Researcher: How does a small helical protein hold a surface that offers greasy patches and charges of both signs, side by side? The target is a bacterial dTTP/UTP pyrophosphatase, and the binder is an 89-residue minibinder.
Target sequence: MKLILASSSPRRAEILRDAGYHFTVLSSAVDETPFPDESPQDLVLRLAQAKAELAAARAVGPAILIAADTEVVLDGHIFGKPRSSDDARRMLEKLSGRSHSVLTGVCLIRLPDAERVSFVETTLVQFAALTDEEIARYLATGEPRDKAGAYAIQGYAARYIPRIEGCYFNVVGLPLARLQQALTELGWTEEYSSAVI
Starting binder: MSDEEIMERLKEMIEELREGKKSYEEIKEEARKLMEEIDEEEDGEEQLERVFDILERIFRKDPIGFYVLKNIVRRVYYARKRERRRRRR

This is the structural model for those sequences.
Amino acid sequence: MKLILASSSPRRAEILRDAGYHFTVLSSAVDETPFPDESPQDLVLRLAQAKAELAAARAVGPAILIAADTEVVLDGHIFGKPRSSDDARRMLEKLSGRSHSVLTGVCLIRLPDAERVSFVETTLVQFAALTDEEIARYLATGEPRDKAGAYAIQGYAARYIPRIEGCYFNVVGLPLARLQQALTELGWTEEYSSAVI
Amino acid sequence: MSDEEIMERLKEMIEELREGKKSYEEIKEEARKLMEEIDEEEDGEEQLERVFDILERIFRKDPIGFYVLKNIVRRVYYARKRERRRRRR
Repeated sequence: MKLILASSSPRRAEILRDAGYHFTVLSSAVDETPFPDESPQDLVLRLAQAKAELAAARAVGPAILIAADTEVVLDGHIFGKPRSSDDARRMLEKLSGRSHSVLTGVCLIRLPDAERVSFVETTLVQFAALTDEEIARYLATGEPRDKAGAYAIQGYAARYIPRIEGCYFNVVGLPLARLQQALTELGWTEEYSSAVI
Repeated sequence: MSDEEIMERLKEMIEELREGKKSYEEIKEEARKLMEEIDEEEDGEEQLERVFDILERIFRKDPIGFYVLKNIVRRVYYARKRERRRRRR
């Protein structure tokens, strides 16, 4: 059964490809505006579900759709992509020297029967205390500009992240271990004879 | 606006989306116009429930079509409700 990644994120595609999954990509963008009083957990779950559902409406034949939504959360607040360099600086100042959460909602839909599995994966990320000079230097790289929480764990900021608790790939944007469990729940198997084992 | 007219509009929306004739944003705009034509009063929760009931009838055997349109209609409803509150100040 084929896999379809319902995401335009190059990071999610890279995670799947590097882990040896075979898949195609189907872009699936929805209105990501939170509802009033929506918790970050409810938001990532709802957006992952909406993205998977939209992609499923456009997909053809037997397939499993994979969609995800990732948010950086500190003190109950979502840190999206910075609106400006000053916004990125303020985000980094708030994250500095503390642990924050990265939440990814994931939704899989199997076609044609529309069976679904969804979950939210949480990883705690510890951020080193940053000096004003370190923040200024990081901002100057340009890396924070288009990243939720103004950072990327797979880049320059890796030097500031001494520890995580949970799935590393969840922080990048797709929690592979739980994704594999969800695929198994939907009956997905690699095309393989067990005679090799 | 009759239930039958609403049903026809909703069926057309999902068909256009599936056929790739319209984007998500274009379907969202169509849903906005539909809700506007239905909503004669500011607090349209009964009208939202009416549309959801119609969706359940149309898409009993099509859960993907049901959820796609339900999500779009809900999104549009709350966006319109928020806009009306801002104007009232």

Modeller: On the target, A56, A57, L111 and A114 form a shallow nonpolar patch, and F35 and P36 form another. Around them lie acids, D31 and E53, and bases, R46 and R116. The binder must fill the patches without burying a charge unpaired or setting like charges together. It does this mostly with its fourth helix, helped by the first two. None of what follows has been tested at the bench: structures and outcomes alike are model predictions.

Researcher: Does L17E + R18V + R75N give this binder better affinity for the target than the incumbent has? The first two sit on helix 1, the third on helix 4.

Modeller: No, much poorer affinity is predicted. In the incumbent, L17 packs against target L54, R18 against A57, and R75 pairs with D31 while also hydrogen-bonding to the backbone of T33. The mutant has no reliable modelled interface, so its new contacts can't be read. One plausible factor is E17, which would put a charge where a greasy side chain met leucine, but the three edits can't be separated.

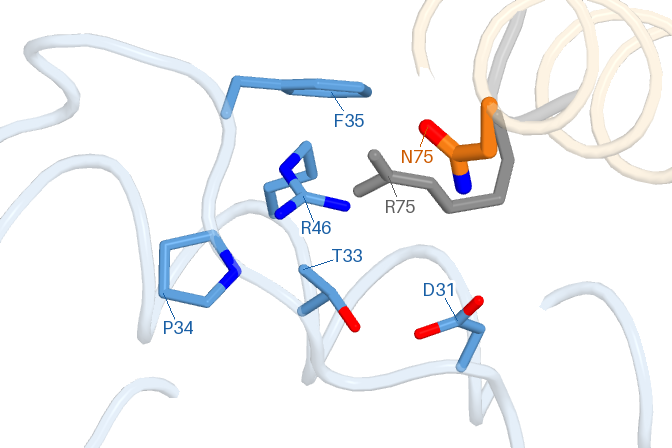
R75→N in the binder, laid onto the earlier pose, with the old side chain gray, the new one orange and target residues D31, T33, P34, F35 and R46 blue. In every panel, a dashed line is a polar contact in that particular model; the text follows the consensus of the predictions, so the two can differ.

Researcher: Thinking about Y78→L, near the end of helix 4. Worth it?

Modeller: Probably not; binding is predicted to fall sharply. Y78 packs against target F35, and L78 still does. This edit stands alone, so the loss belongs to it. Leucine has no aromatic ring to set against the phenylalanine, which may be the reason.

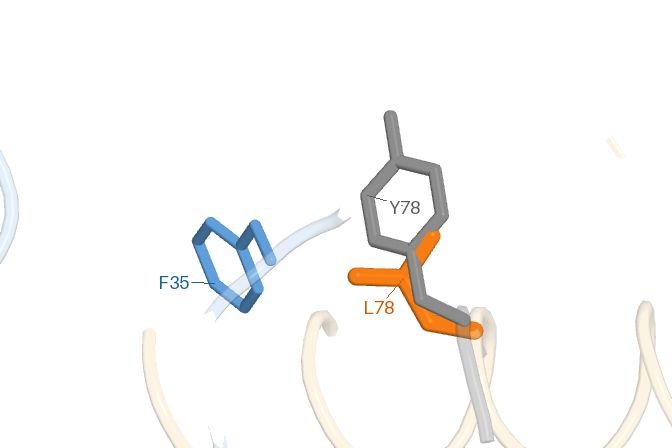
Y78→L in the binder, beside target residue F35.

Researcher: Is binding to the target worse or better with R18→H + K22→V + Y78→M? K22 is in the loop after helix 1.

Modeller: Much worse, by prediction. The incumbent's R18 lies on A57, K22 only grazes R58, and Y78 covers F35. The mutant's interface isn't predicted with confidence, so no single edit can be blamed. M78, like L78, would lack the ring.

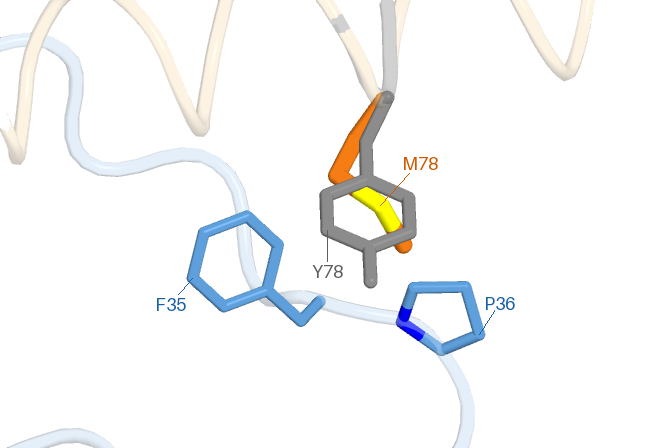
Y78→M in the binder, laid onto the earlier pose, near target residues F35 and P36.

Researcher: Tighter or looser binding after I64→V + R75→M + Y78→L, all on helix 4?

Modeller: Looser, the model expects, though not drastically. I64 touches A56, A57, I109 and A114; the shorter V64 keeps only the first two. M75 still lies along D31, T33 and F35 but can't replace arginine's salt bridge or hydrogen bond. L78 reaches F35 and P36. Lost contacts fit the result, without showing which edit matters most.

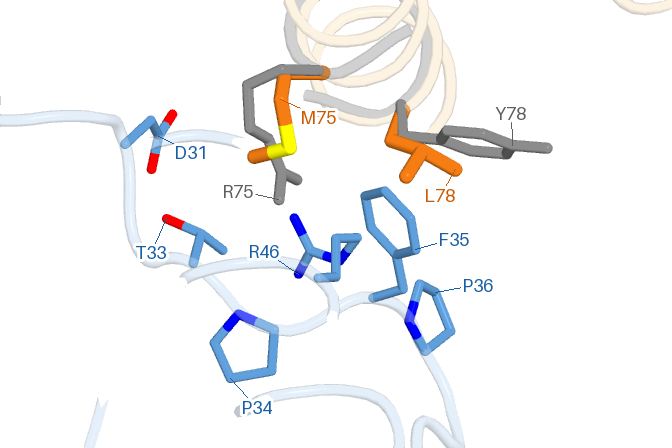
R75→M and Y78→L in the binder, near target residues D31, T33, P34, F35, P36 and R46.

Researcher: Does I64→T + Y67→E + R74→K, again on helix 4, give better affinity than the incumbent has?

Modeller: No, far poorer affinity is predicted. Before the edits, I64 fills the alanine patch, Y67 packs against E53 and R74 against F35. Afterwards the interface can't be placed reliably. E67 would bring a negative charge towards the acid E53, a likely cost, but the edits came together.

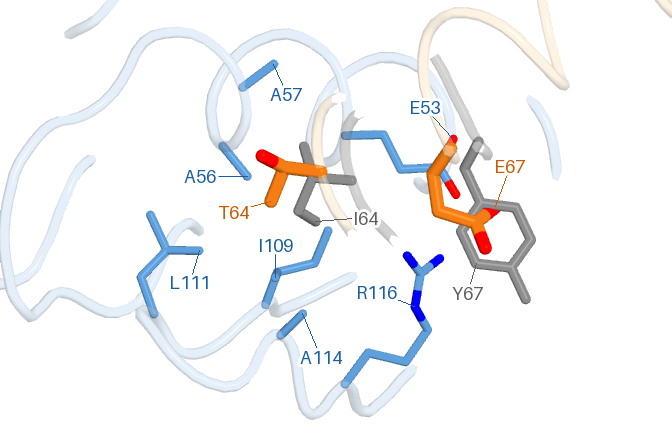
I64→T and Y67→E in the binder, near target residues E53, A56, A57, I109, L111, A114 and R116.

Researcher: Thinking about I64→M + Y67→W + R75→F. Worth it?

Modeller: Probably not; a large drop in binding is predicted. The model gives no dependable pose, so how M64, W67 and F75 would sit is unknown. F75 would certainly give up the charge that R75 uses to pair with D31, but its share of the loss can't be isolated.

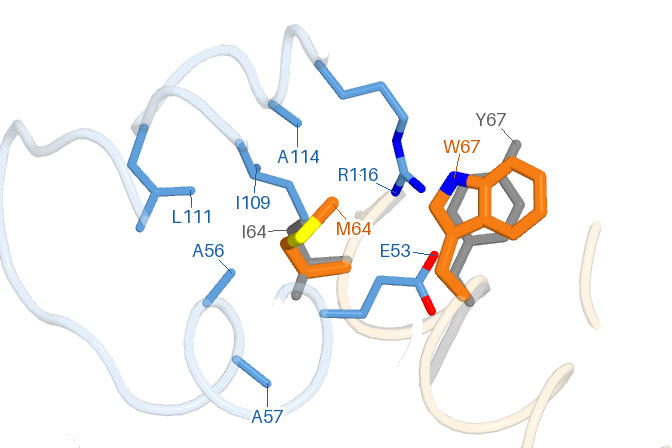
I64→M and Y67→W in the binder, near target residues E53, A56, A57, I109, L111, A114 and R116.

Researcher: Is binding worse or better with I64→F alone?

Modeller: Much worse, the predictions say, even though F64 keeps all of isoleucine's contacts and adds L111. R18 also gains a hydrogen bond to the backbone of A57, while V68 loses its packing on E53. The contact list looks richer, so it doesn't explain the drop; perhaps the bulkier ring fits this shallow patch poorly.

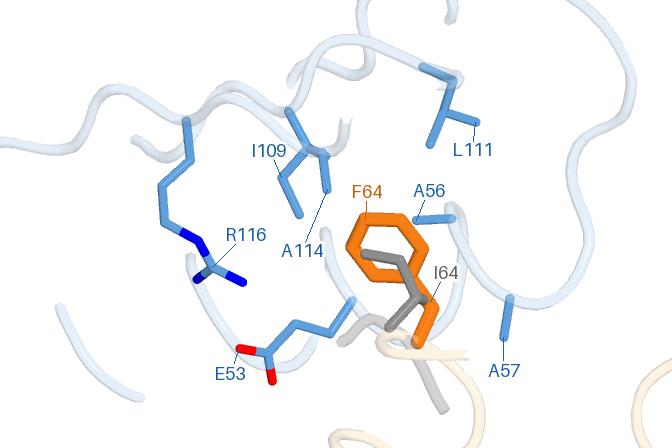
I64→F in the binder, against target residues E53, A56, A57, I109, L111, A114 and R116.

Researcher: Tighter or looser after R75→E, which reverses the charge facing D31?

Modeller: Tighter, by prediction, and E75 is carried forward. That is surprising from the contacts: the salt bridge to D31 goes, as does packing on T33 and F35, and the glutamate sits near a like charge, though it hydrogen-bonds to D31's backbone. Y24 and N71 each lose a hydrogen bond too. One possible gain is that R75 no longer crowds the target's R46, positive against positive, but the contacts don't settle it.

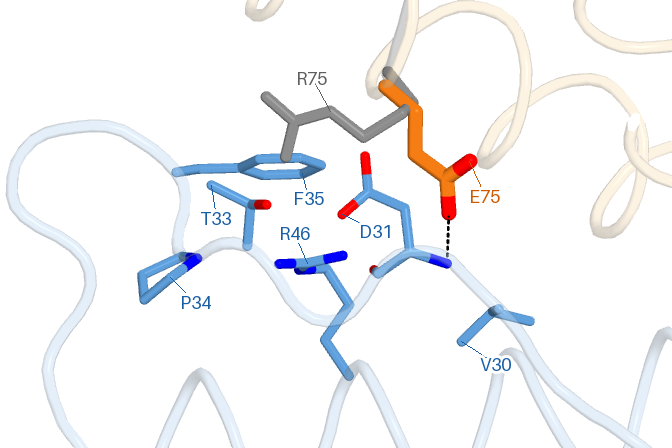
R75→E in the binder, near target residues V30, D31, T33, P34, F35 and R46.

Researcher: From that new incumbent, does V68→W + N71→W + E75→H give better affinity?

Modeller: No, much poorer affinity is predicted. V68 packs on E53, N71 only brushes F35, R46 and A50, and E75 holds D31's backbone. With the edits, no pose is trustworthy. Two large tryptophans on one helix face may be hard to accommodate, though that can't be checked here.

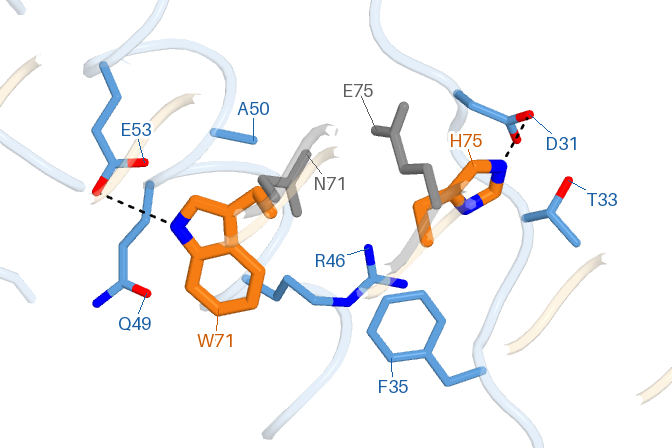
N71→W and E75→H in the binder, near target residues D31, T33, F35, R46, Q49, A50 and E53.

Researcher: Thinking about R18→Q + I64→S + R82→V. Worth it? R82 lies far along helix 4.

Modeller: Probably not; binding is predicted to fall heavily. R82 hardly meets T33 and P34, so I64 and R18 had more to lose. S64 is small and polar where the target offers alanines and an isoleucine, a likely handicap, but the interface is modelled without confidence and the edits are bundled.

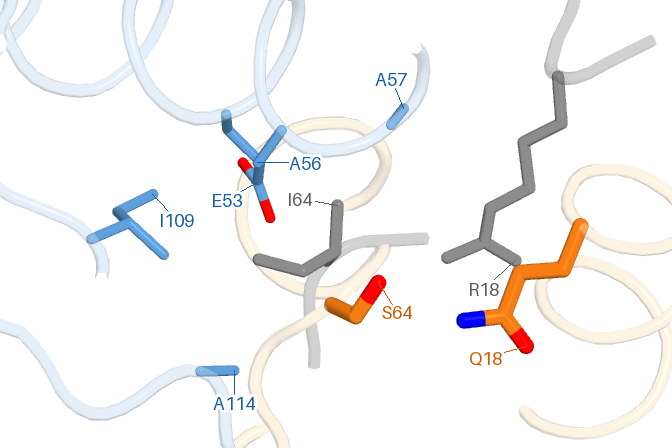
R18→Q and I64→S in the binder, near target residues E53, A56, A57, I109 and A114.

Researcher: Is binding worse or better with P63→M + I64→W + E75→S? P63 opens helix 4.

Modeller: Much worse, as modelled. P63 scarcely reaches A114, whereas I64 and E75 make real contacts. The new side chains can't be placed confidently. W64 is far larger than isoleucine, so crowding is a reasonable suspicion, not a finding.

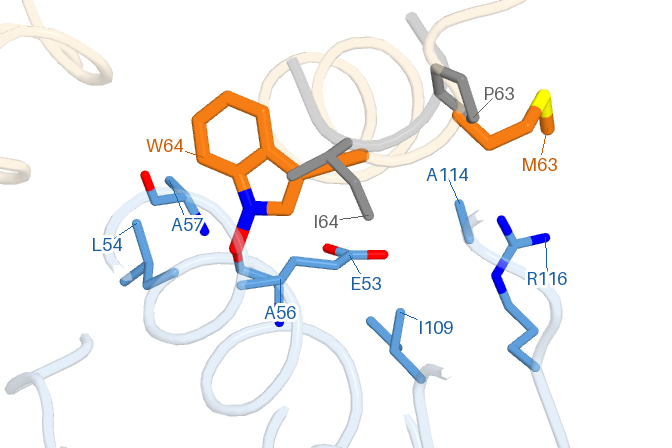
P63→M and I64→W in the binder, near target residues E53, L54, A56, A57, I109, A114 and R116.

Researcher: Tighter or looser after R18→Y + Y24→H + R82→H? Y24 is on helix 2.

Modeller: Much looser, according to the model. Y24 packs on V30 and L54, and R18 on A57. The mutant's interface is unresolved. Histidine is smaller and more polar than tyrosine, so it may cover that nonpolar pair less well, but the other edits could matter as much.

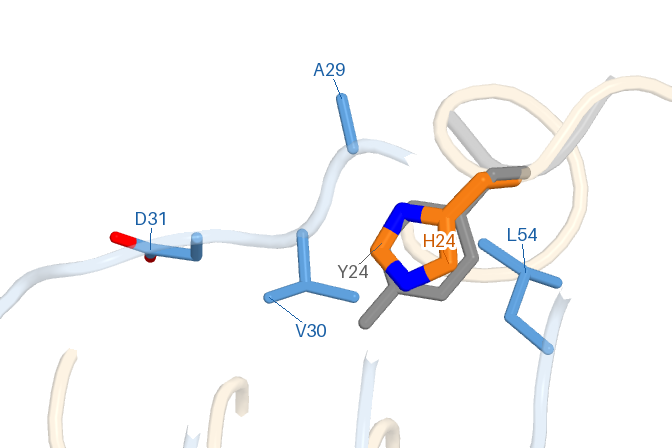
Y24→H in the binder, laid onto the earlier pose, near target residues A29, V30, D31 and L54.

Researcher: Does I58→A + P63→K + Y67→R give better affinity than the incumbent has? I58 is on helix 3.

Modeller: Yes, better affinity is predicted, and all three edits are carried forward. R67 keeps tyrosine's packing on E53 and R116, then adds a salt bridge with E53 and a hydrogen bond to A114's backbone, despite sitting near the like charge of R116. K63 now packs on A114, and I64 gains L111. E75 loses its contacts with D31. Position 58 doesn't touch the target before or after. The new charge pair is the likeliest help, though the edits weren't separated.

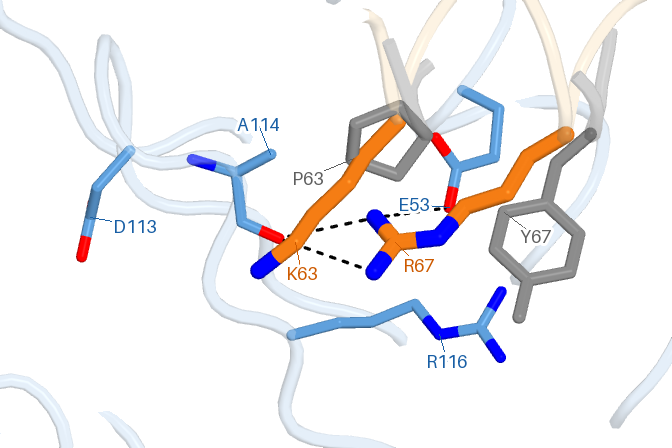
P63→K and Y67→R in the binder, near target residues E53, D113, A114 and R116.

Researcher: Thinking about I64→N by itself. Worth it?

Modeller: Probably not; a plain loss of binding is predicted. N64 hydrogen-bonds to E53, side chain and backbone, but keeps only A56 and A57 from isoleucine's packing. K63 also leaves A114. The polar gains seem not to repay the lost nonpolar contact.

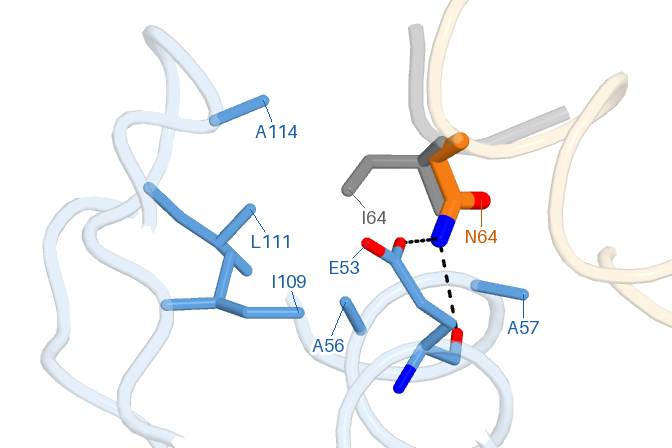
I64→N in the binder, near target residues E53, A56, A57, I109, L111 and A114.

Researcher: Is binding worse or better with D39→M + I54→A + N71→E? D39 is in a loop, I54 on helix 3.

Modeller: Worse, by prediction. Yet E71 does well locally: N71 packs only on A50, while E71 adds R46 and a salt bridge with it. Positions 39 and 54 never touch the target. Elsewhere Y24 loses V30, K63 loses A114 and I64 loses I109. Which edit causes the fall is unclear.

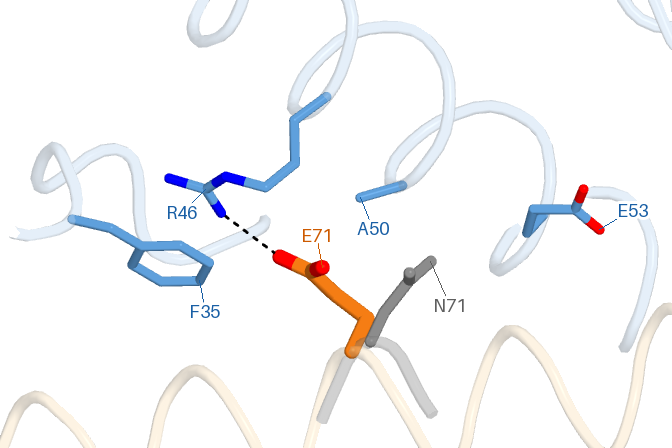
N71→E in the binder, near target residues F35, R46, A50 and E53.

Researcher: Tighter or looser after I64→A alone?

Modeller: Much looser, the model expects. A64 only grazes E53 and A114, and R18 loses its packing on A57. K63 picks up a salt bridge with E115, which evidently doesn't compensate. Alanine is probably too small to fill the patch.

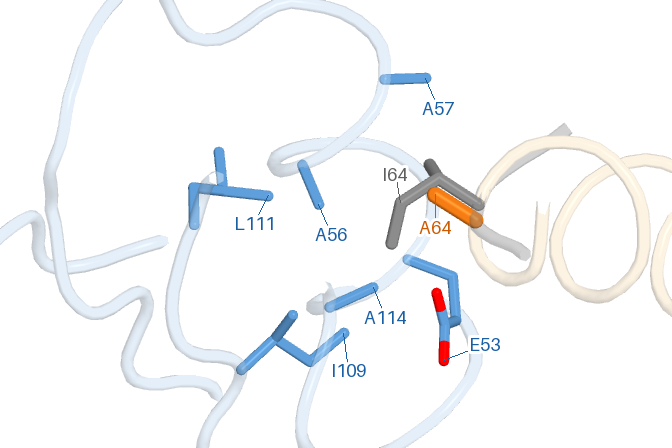
I64→A in the binder, near target residues E53, A56, A57, I109, L111 and A114.

Researcher: Does R18→W alone give better affinity?

Modeller: No, far poorer affinity is predicted. R18 packs on A57; for W18 there is no reliable pose to compare. Tryptophan's bulk and missing charge are both candidates, and the prediction can't choose between them.

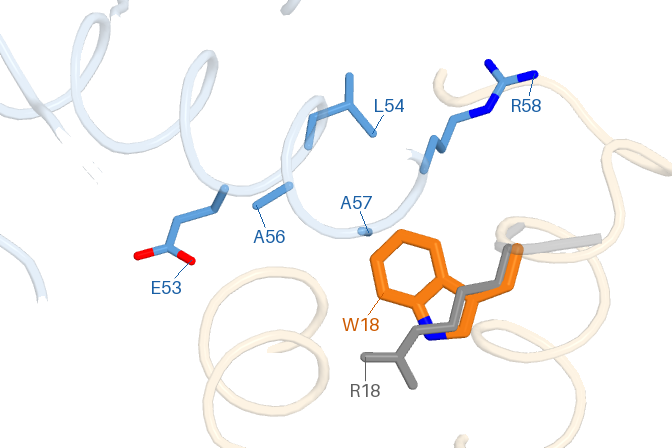
R18→W in the binder, laid onto the earlier pose, near target residues E53, L54, A56, A57 and R58.

Researcher: Thinking about I64→V + N71→E + E75→V, all on helix 4. Worth it?

Modeller: Probably, yes. A gain in binding is predicted, and the three edits are carried forward. V64 keeps A56 and A57 but gives up I109, L111 and A114. E71 again pairs with R46. V75 packs on D31 and F35, where E75 sat near D31 with like charge, and Y24 regains its packing and backbone hydrogen bond at D31. Removing that repulsion may help, but credit belongs to the set.

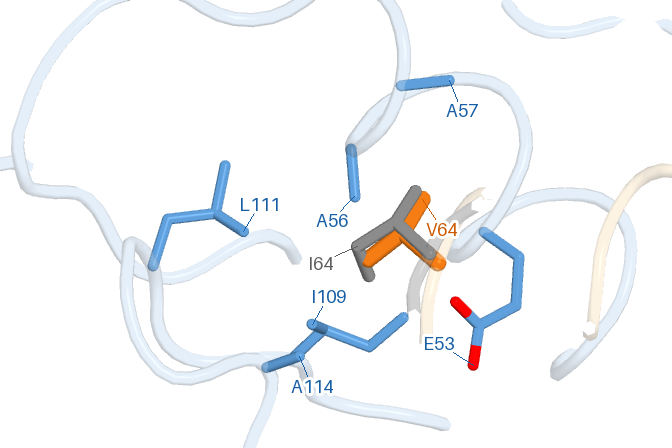
I64→V in the binder, near target residues E53, A56, A57, I109, L111 and A114.

Researcher: Where does that leave the design?

Modeller: This last mutant is the best overall, predicted to bind far better than the start.
Final binder: MSDEEIMERLKEMIEELREGKKSYEEIKEEARKLMEEIDEEEDGEEQLERVFDILERAFRKDKVGFRVLKEIVRVVYYARKRERRRRRR

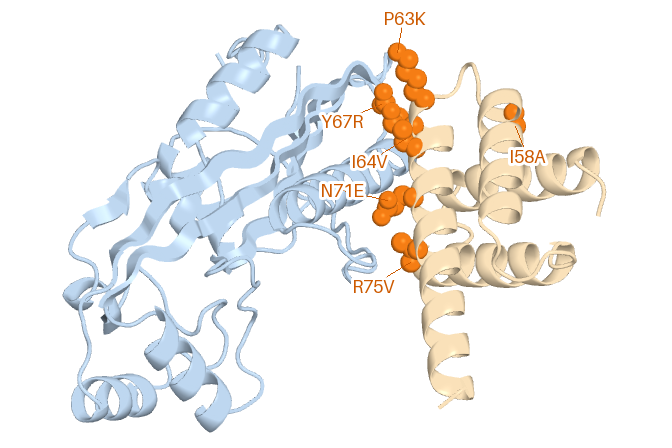
The whole final complex, with the target pale blue, the binder pale orange and the side chains that differ from the start shown as orange spheres.

Researcher: So what does this target want from a binder?

Modeller: The predictions favor a fourth helix that matches each neighbor in turn. Position 64 wants a mid-sized, branched nonpolar side chain: isoleucine or, in the final combination, valine. Alone, phenylalanine, alanine and asparagine all lose. Position 78 wants tyrosine against F35, since leucine alone costs a lot. Position 67 suits arginine, facing E53, and 71 suits glutamate, facing R46, though E71 appears in one losing set as well as the winning one.

Position 75 is subtler. Glutamate alone beats arginine, and valine follows in a winning set, while asparagine, methionine, phenylalanine, histidine and serine appear only in losing ones. No simple rule covers that.

On the first two helices, keep R18, as tryptophan alone is predicted to be very costly. L17 against L54, Y24 at V30 and D31, and K28 paired with D31 all persist in the final model, so they are sensible to leave alone, though none was tested by itself. Avoid oversized or polar groups on the alanine patch, and don't judge an edit by its number of contacts: F64 gains one and still loses.